# Side-chain substitutions in a minibinder for a Jiangella MarR regulator

The target was a DNA-binding transcriptional regulator of the MarR family from Jiangella.

Target sequence: MAVTRTAGQDLAGLVLPLAKALAALESSVARRHGMTSWQCAVLRAAAEPPGRTQREIVGAIGYDRNRIVADLDDLERRALLFRRVDDLDRRSNRVEVTAAGRRLARAATRDLRAGTEDLLVAVEPGGERETMLRALTALRDRCADDAWSRAWLRP

Starting minibinder: SENEVIGQVAYSLFKDEDEEEAKKLAEAVAESDGEISDEEFSRLFELQFKKREGEITKEDRAEAREILQKLIQ

Predicted structure:
């Protein structure tokens, strides 16, 4: 008789459904504020800290530099932000969030925080959460390590 | 101002039904001194997004009018 493993206890079986749920939360919250999840991420990253360049926003949220242009265009058309040429480097655009954009970004941030905290109720506050977050951080860092990627992600 | 941005949202929500009335509404909102809650503010943007997806209903537009009336009064 083969030993039965509990379904979903392997790493991928646990993490992939959680990642899907968190992505759905982000999309649901963003839609409640009239945006796609990426538009919401862009607006929030542009609002705090203020004055980031387009390149800095792409780096901060891990977005595609070609796709962000369409999102910035739409957000600007809706008067939630605007772009201006960098005073120190006229080839760089800085992103400025309007008062309306900041209001929307703050409201979205409150909802995301509330939804995430409600999910975390399943994990005891304090040390258990800290241990979980530390372990997840270590895994994220290992995935970014070229040695692991070269060993296992070849075509 | 924020009410100018809300006026822009109001125009976009109602222009397909009656563009002249949508312009009058947008101007009244933009020039108003009223305020709405953060929830109502976000809801107007949500309805604008819903309209762009082709999913806005008459009930949604009625809700938007109720919110916008708070700004004008």
């Amino acid at each position: 008789m083969a030993v039965t493993r509990t379904a979903g206890q392997d790493l991928a079986g646990l993490v992939l459904p959680l990642a899907k749920a968190l992505a759905a939360l982000e999309s649901s919250v963003a839609r409640r504020h009239g945006m796609t999840s990426w538009q919401c991420a862009v607006l929030r990253a542009a609002a705090e800290p203020p004055g980031r360049t387009q390149r800095e926003i792409v780096g901060a949220i891990g977005y595609d530099r070609n796709r962000i242009v369409a999102d910035l265009d739409d957000l600007e058309r809706r008067a939630l932000l605007f772009r201006r040429v960098d005073d120190l480097d006229r080839r760089s655009n800085r992103v400025e969030v309007t008062a309306a954009g900041r209001r929307l970004a703050r409201a979205a941030t409150r909802d995301l925080r509330a939804g995430t905290e409600d999910l975390l109720v399943a994990v005891e506050p304090g040390g258990e959460r800290e241990t979980m977050l530390r372990a997840l951080t270590a895994l994220r860092d290992r995935c970014a390590d070229d040695a692991w990627s070269r060993a296992w992600l070849r075509p | 101002s924020e009410n100018e941005v809300i006026g822009q949202v109001a125009y976009s929500l109602f222009k397909d039904e009656d563009e002249e009335e949508a312009k009058k509404l947008a101007e009244a909102v933009a020039e108003s001194d009223g305020e709405i809650s953060d929830e109502e503010f976000s809801r107007l943007f949500e309805l604008q997004f819903k309209k762009r997806e082709g999913e806005i209903t008459k009930e949604d537009r009625a809700e938007a009018r109720e919110i916008l009336q708070k700004l004008i009064q």

All structures and outcomes described here were computed, and none was measured.

## Mutant 1: S37Q and S42G

The starting design served as the first template. Its loop residue S37 made a backbone hydrogen bond to target R103, while S42, in helix 3, lay against target H33 and hydrogen-bonded to it.

For binding to the target, S37Q with S42G was predicted to be highly detrimental. The mutant could not be placed reliably. Glycine removes the hydroxyl and tends to weaken a helix, and glutamine might have disturbed the loop, but their effects could not be separated.

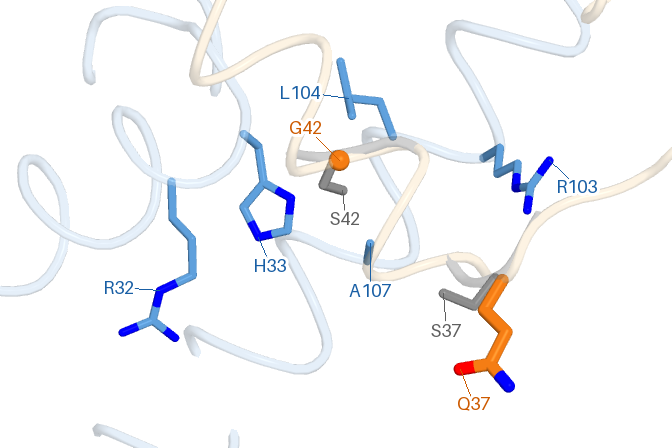
S42G and S37Q overlaid on the template's pose, with old side chains in gray, new ones in orange and target R32, H33, R103, L104 and A107 in blue. These views use one predicted model apiece and draw its polar contacts as dashes; the text follows the consensus of the predictions, so the two can differ.

## Mutant 2: E53Y

Binder E53, in helix 3, formed a salt bridge with target R31.

For the E53Y variant, predicted binding deteriorated sharply. The tyrosine found no lasting partner on the target. An aromatic ring can stack against arginine, but here the negative charge was apparently what mattered.

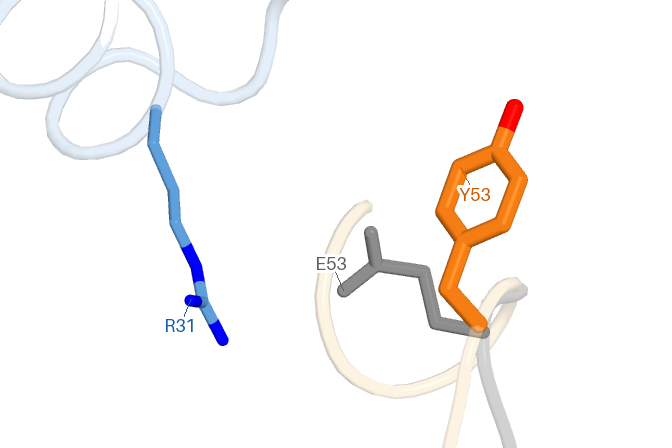
E53Y beside target R31.

## Mutant 3: E2D and V5Y

Both positions lay in binder helix 1. E2 rested on target A99 and paired with R103, and V5 sat against target A79 and A100.

Upon E2D and V5Y, the complex was predicted to form much less readily, and no dependable binding mode emerged. Aspartate preserves the charge, whereas tyrosine brings a large ring to a spot where valine met small alanines. Crowding at position 5 was a plausible cause, although this pair did not isolate it.

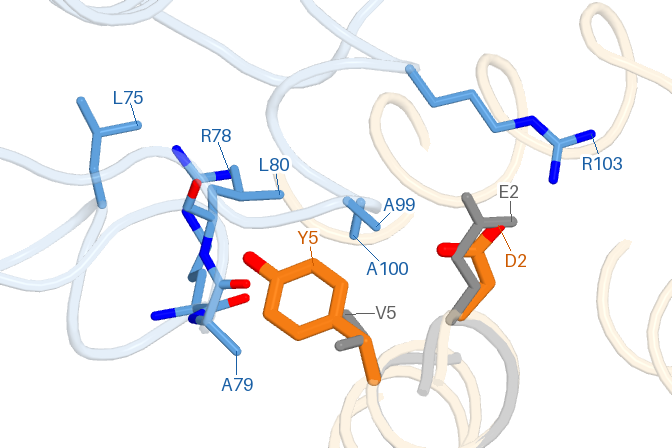
V5Y and E2D overlaid on the template's pose, near target A79, L80, A99, A100 and R103.

## Mutant 4: F41W and F45I

These phenylalanines, a turn apart on binder helix 3, covered a largely nonpolar patch. F41 contacted target A100, R103 and L104, and F45 contacted target L80 and L104.

With the template as the baseline, F41W and F45I greatly lowered predicted affinity. The binder's position became uncertain. Both replacements are hydrophobic, so shape was the likelier problem: tryptophan needs more room, and isoleucine, branched near the backbone, has less reach than a phenyl ring.

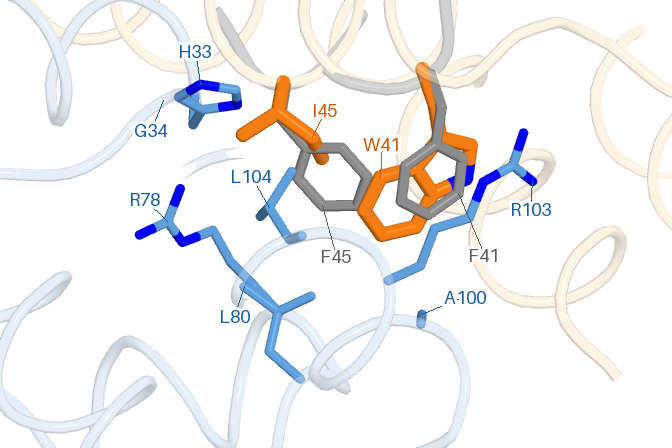
F41W and F45I overlaid on the template's pose, near target L80, A100, R103 and L104.

## Mutant 5: R52Q

R52, in binder helix 3, formed a salt bridge with target D74 and also lay close to target R77 and R78.

For predicted binding, R52Q was beneficial. The glutamine only grazed target D74 and R78, and binder E2 picked up a contact with target A100. I would infer that relieving repulsion from the neighboring arginines was worth more than the lost salt bridge. This mutant became the template.

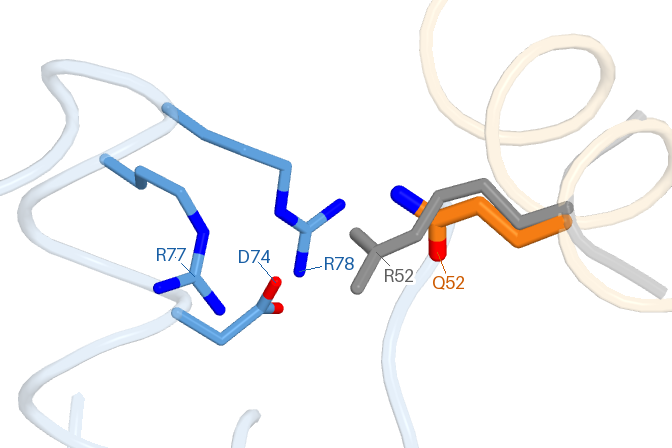
R52Q beside target D74, R77 and R78.

## Mutant 6: S42N

The binder's S42 still nestled against target H33 and hydrogen-bonded to it.

For the S42N variant, predicted binding fell steeply, and the model gave no trustworthy placement. This single substitution showed that position 42 was sensitive in its own right. Asparagine can make hydrogen bonds too, so the site probably depended on the small size and particular geometry of serine.

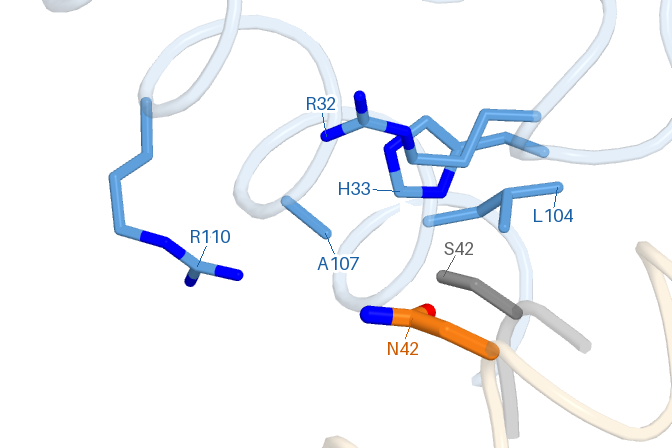
S42N among target R32, H33, L104, A107 and R110.

## Mutant 7: E2P

In the template, binder E2 lay across target A99 and A100 and made a salt bridge with R103.

Upon E2P, the modelled complex formed far less readily and had no well-defined arrangement. Proline is often tolerated at the start of a helix, so losing the carboxylate that faced target R103 seemed the likelier explanation, though a backbone effect remained possible.

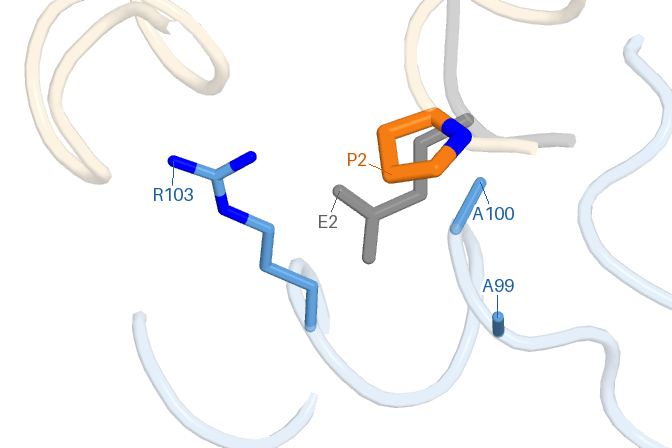
E2P overlaid on the template's pose, near target A99, A100 and R103.

## Mutant 8: E46A and E55R

Binder E46, in helix 3, leaned on target R32, and the loop residue E55 formed a salt bridge with target R31.

Relative to the template, E46A and E55R lowered predicted affinity. The alanine made only glancing contact with target residues 31 to 34, and the new arginine held no stable contact. Together they removed acids and added positive charge near an arginine-bearing surface, which probably worsened the electrostatic match. Either could have dominated.

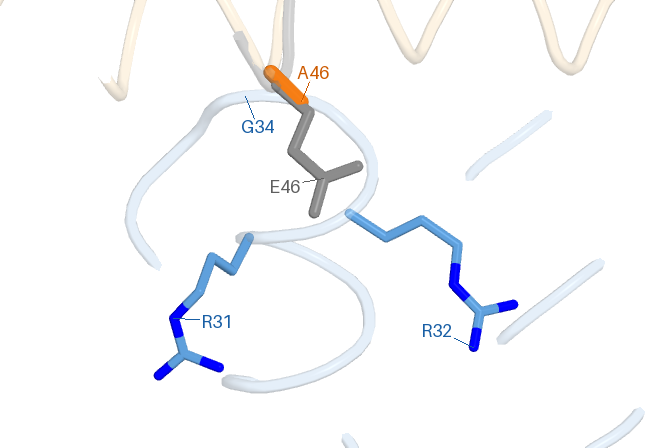
E46A beside target R31, R32 and G34.

## Mutant 9: E2D and F49L

Binder E2 contacted target A99 and A100 and paired with R103. F49, in helix 3, spread over target R31, G34, M35 and T36.

For binding to the target, E2D with F49L was computed to be beneficial. D2 kept the salt bridge with target R103 and hydrogen-bonded to the backbone of A100. L49 remained against target R31, G34 and M35 but no longer reached T36. The new hydrogen bond or a better fit of the smaller leucine could explain the gain.

Both substitutions were carried into the new template, alongside R52Q. That aspartate was acceptable here also cast more suspicion on V5Y in mutant 3.

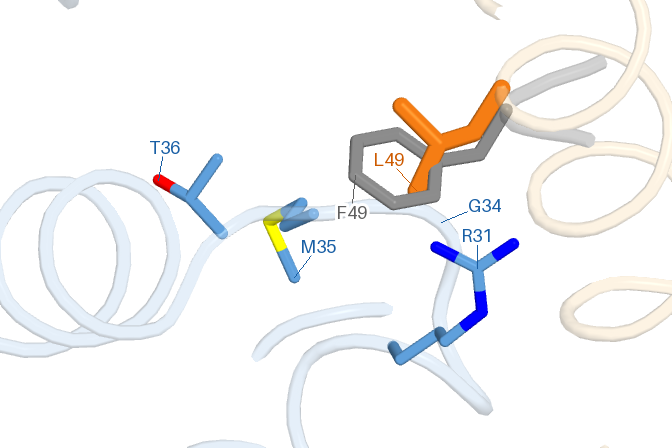
F49L against target R31, G34, M35 and T36.

## Mutant 10: Q8V and R43M

Binder Q8, in helix 1, had initially hydrogen-bonded to the backbone of target R77, but by now only brushed R77 and A79. R43, in helix 3, had no consistent contact with the target.

For the Q8V and R43M variant, predicted binding deteriorated severely. V8 skimmed target R77, and M43 stayed unengaged. Elsewhere, binder Q48 settled against target R78, and binder S37 lost its backbone hydrogen bond to target R103. The contacts at the substituted positions did not explain so large a drop; an indirect shift of the loop may have contributed.

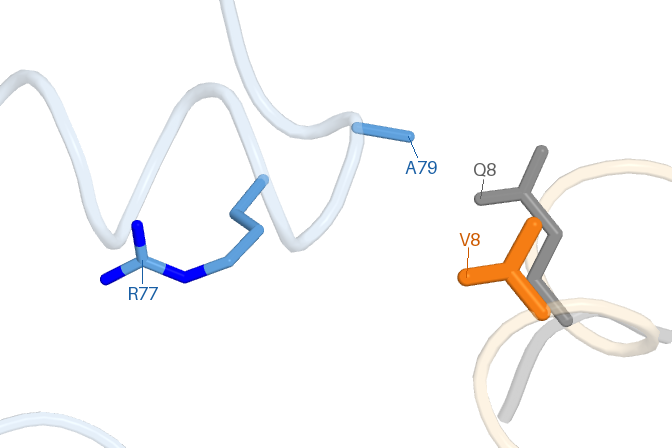
Q8V near target R77 and A79.

## Mutant 11: D2H and L49K

Binder D2 bonded to the backbone of target A100 and paired with R103, while L49 lay on target R31, G34 and M35.

Upon D2H and L49K, the complex was expected to form much less readily. No convincing docked structure was obtained. Histidine removed the negative charge facing target R103, and lysine put a positive one near target R31. Either could plausibly have done the damage.

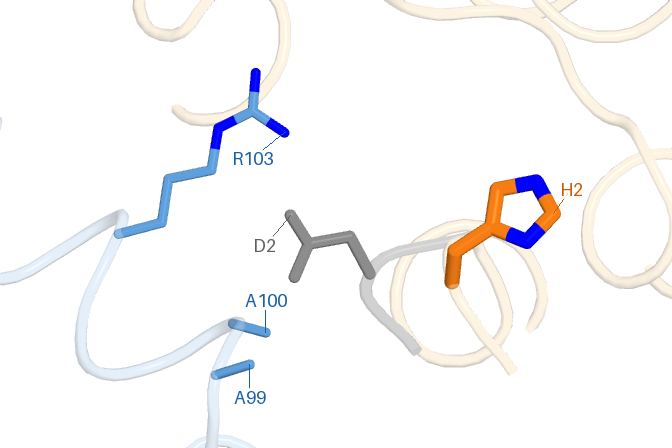
D2H overlaid on the template's pose, near target A99, A100 and R103.

## Mutant 12: D2E and Q8M

D2E restored the binder's original residue in place of the aspartate that engaged target A100 and R103. Q8M replaced a glutamine in marginal contact with target R77 and A79.

With the template as the baseline, the pair kept predicted affinity about level. E2 retained the salt bridge and rested on target A99, without the hydrogen bond to A100. M8 lay against target A79, and binder Q48 traded its hydrogen bond to target R78 for simple packing.

Either acid therefore seemed workable at position 2, although the methionine could have offset a small loss. The template was retained.

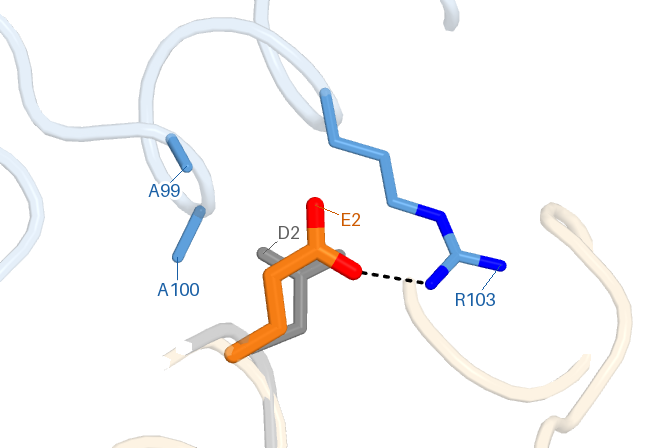
D2E beside target A99, A100 and R103.

## Mutant 13: L49N

The binder's L49 made nonpolar contact with target R31, G34 and M35.

For predicted binding, L49N was detrimental. The asparagine stayed against target G34 and hydrogen-bonded to its backbone, but gave up R31 and M35. The new bond apparently did not repay the lost packing and the cost of taking an amide out of water.

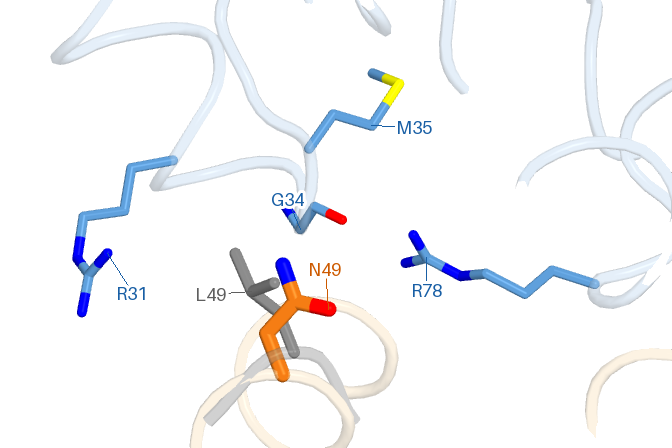
L49N near target R31, G34, M35 and R78.

## Mutant 14: Q8N and Q48M

Binder Q8 sat at the fringe of target R77 and A79, and Q48, in helix 3, hydrogen-bonded to target R78.

For the Q8N and Q48M variant, predicted binding weakened. N8 had no persistent partner, and M48 lay against target R78 without the hydrogen bond. Binder V5 also lost contact with target A79, and binder L49 with target M35. Since mutant 12 had shed the same hydrogen bond with little net effect, this wider loosening may have mattered more.

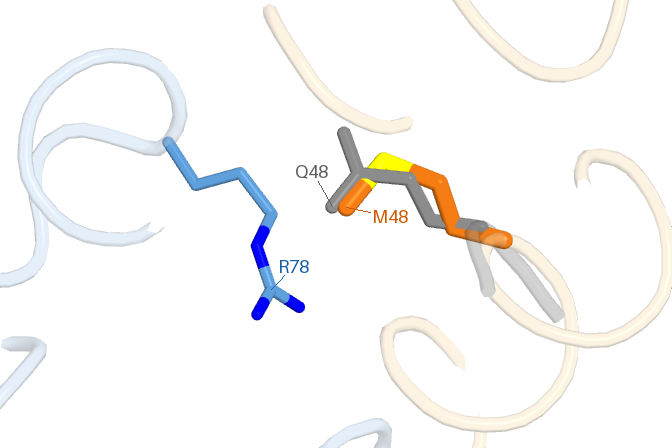
Q48M beside target R78.

## Mutant 15: S42P and E46F

In binder helix 3, S42 touched and hydrogen-bonded to target H33, and E46 rested on target R32.

Upon S42P and E46F, the modelled complex formed far less readily. P42 contacted target H33 and L104 without a hydrogen bond, and F46 lay on target R31 and R32. Further away, binder S37 lost its backbone bond to target R103, binder D38 its salt bridge with target R110, and binder L49 its contact with target M35. Proline may have distorted the helix, though the phenylalanine could have shared responsibility.

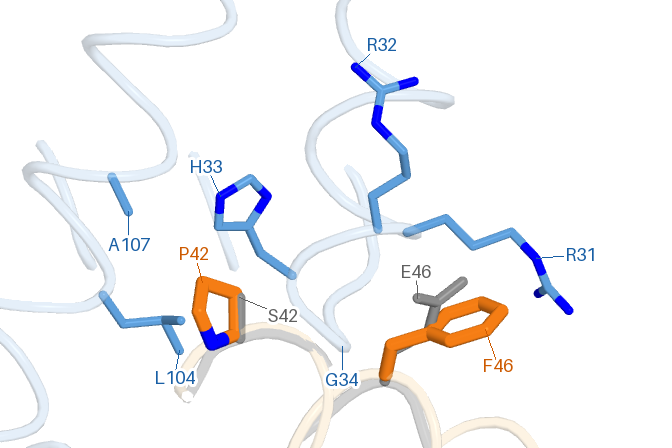
S42P and E46F near target R31, R32, H33, G34 and L104.

## Mutant 16: S42D and F45I

These substitutions replaced the binder serine bonded to target H33 and the phenylalanine that covered target L80 and L104.

Against the template, S42D and F45I cut predicted affinity heavily, leaving the binding mode unresolved. Aspartate is about as large as the asparagine of mutant 6 and may have fitted as poorly, despite the basic surroundings. F45I was never tested alone, so its share remained unknown.

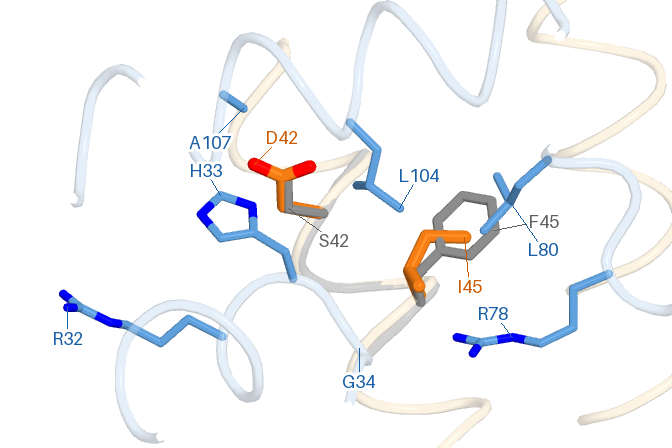
F45I and S42D overlaid on the template's pose, near target R32, H33, L80 and L104.

## Mutant 17: F41M and L49A

Binder F41 sat on target A100, R103 and L104, and L49 on target R31, G34 and M35.

For binding to the target, F41M with L49A was predicted to be strongly detrimental. The binder found no reliable orientation. Flexible methionine replaced a flat ring, and alanine removed most of the leucine side chain, so nonpolar packing probably suffered at one or both sites.

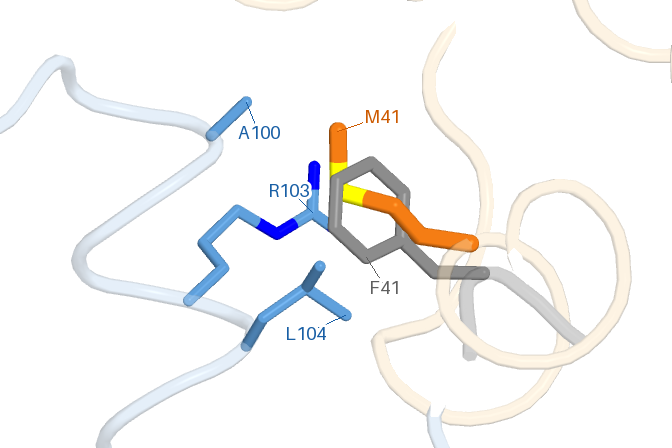
F41M against target A100, R103 and L104.

## What the predictions favored

The best design was mutant 9, carrying E2D, F49L and R52Q. Its interface was modelled with confidence, and its predicted binding was far better than that of the starting design.

Final minibinder: SDNEVIGQVAYSLFKDEDEEEAKKLAEAVAESDGEISDEEFSRLFELQLKKQEGEITKEDRAEAREILQKLIQ

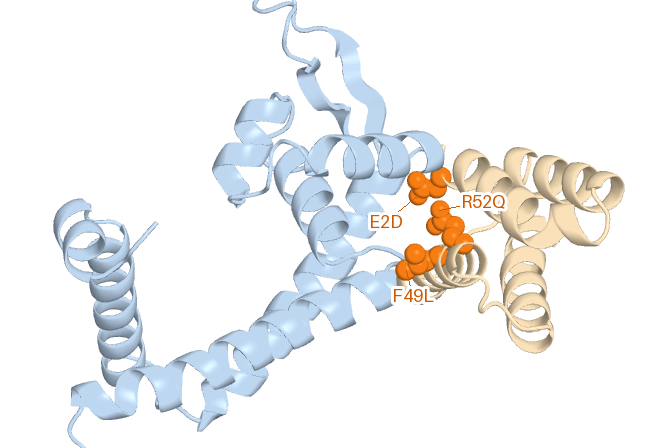
The final complex, with the target in pale blue, the binder in pale orange and the side chains that differ from the start as orange spheres.

The predictions favored a nonpolar core of well-fitting side chains. Binder F41 and F45 covered the patch around target L80, A100 and L104, V5 met target A79 and A100, and L49 lay over target R31, G34 and M35. Leucine outperformed asparagine at position 49, while the evidence for keeping V5, F41 and F45 came from paired substitutions. Serine was preferred at position 42, against target H33, as every mutant that replaced it fared far worse.

Around that core, the target's arginines favored acidic partners: aspartate or glutamate at binder position 2 for R103, and glutamate at 53 for R31. The best design also kept D38 paired with target R103 and R110, E46 against target R32, Q48 bonded to target R78, and the backbone of I36 and S37 bonded to target R103. Near target R77 and R78, neutral glutamine suited position 52 better than arginine.

On these predictions, a binder should avoid positive charge facing the target's arginines, loss of the acids at positions 2 and 53, a polar residue at 49, and probably any marked change in size or shape at 5, 41, 42 and 45.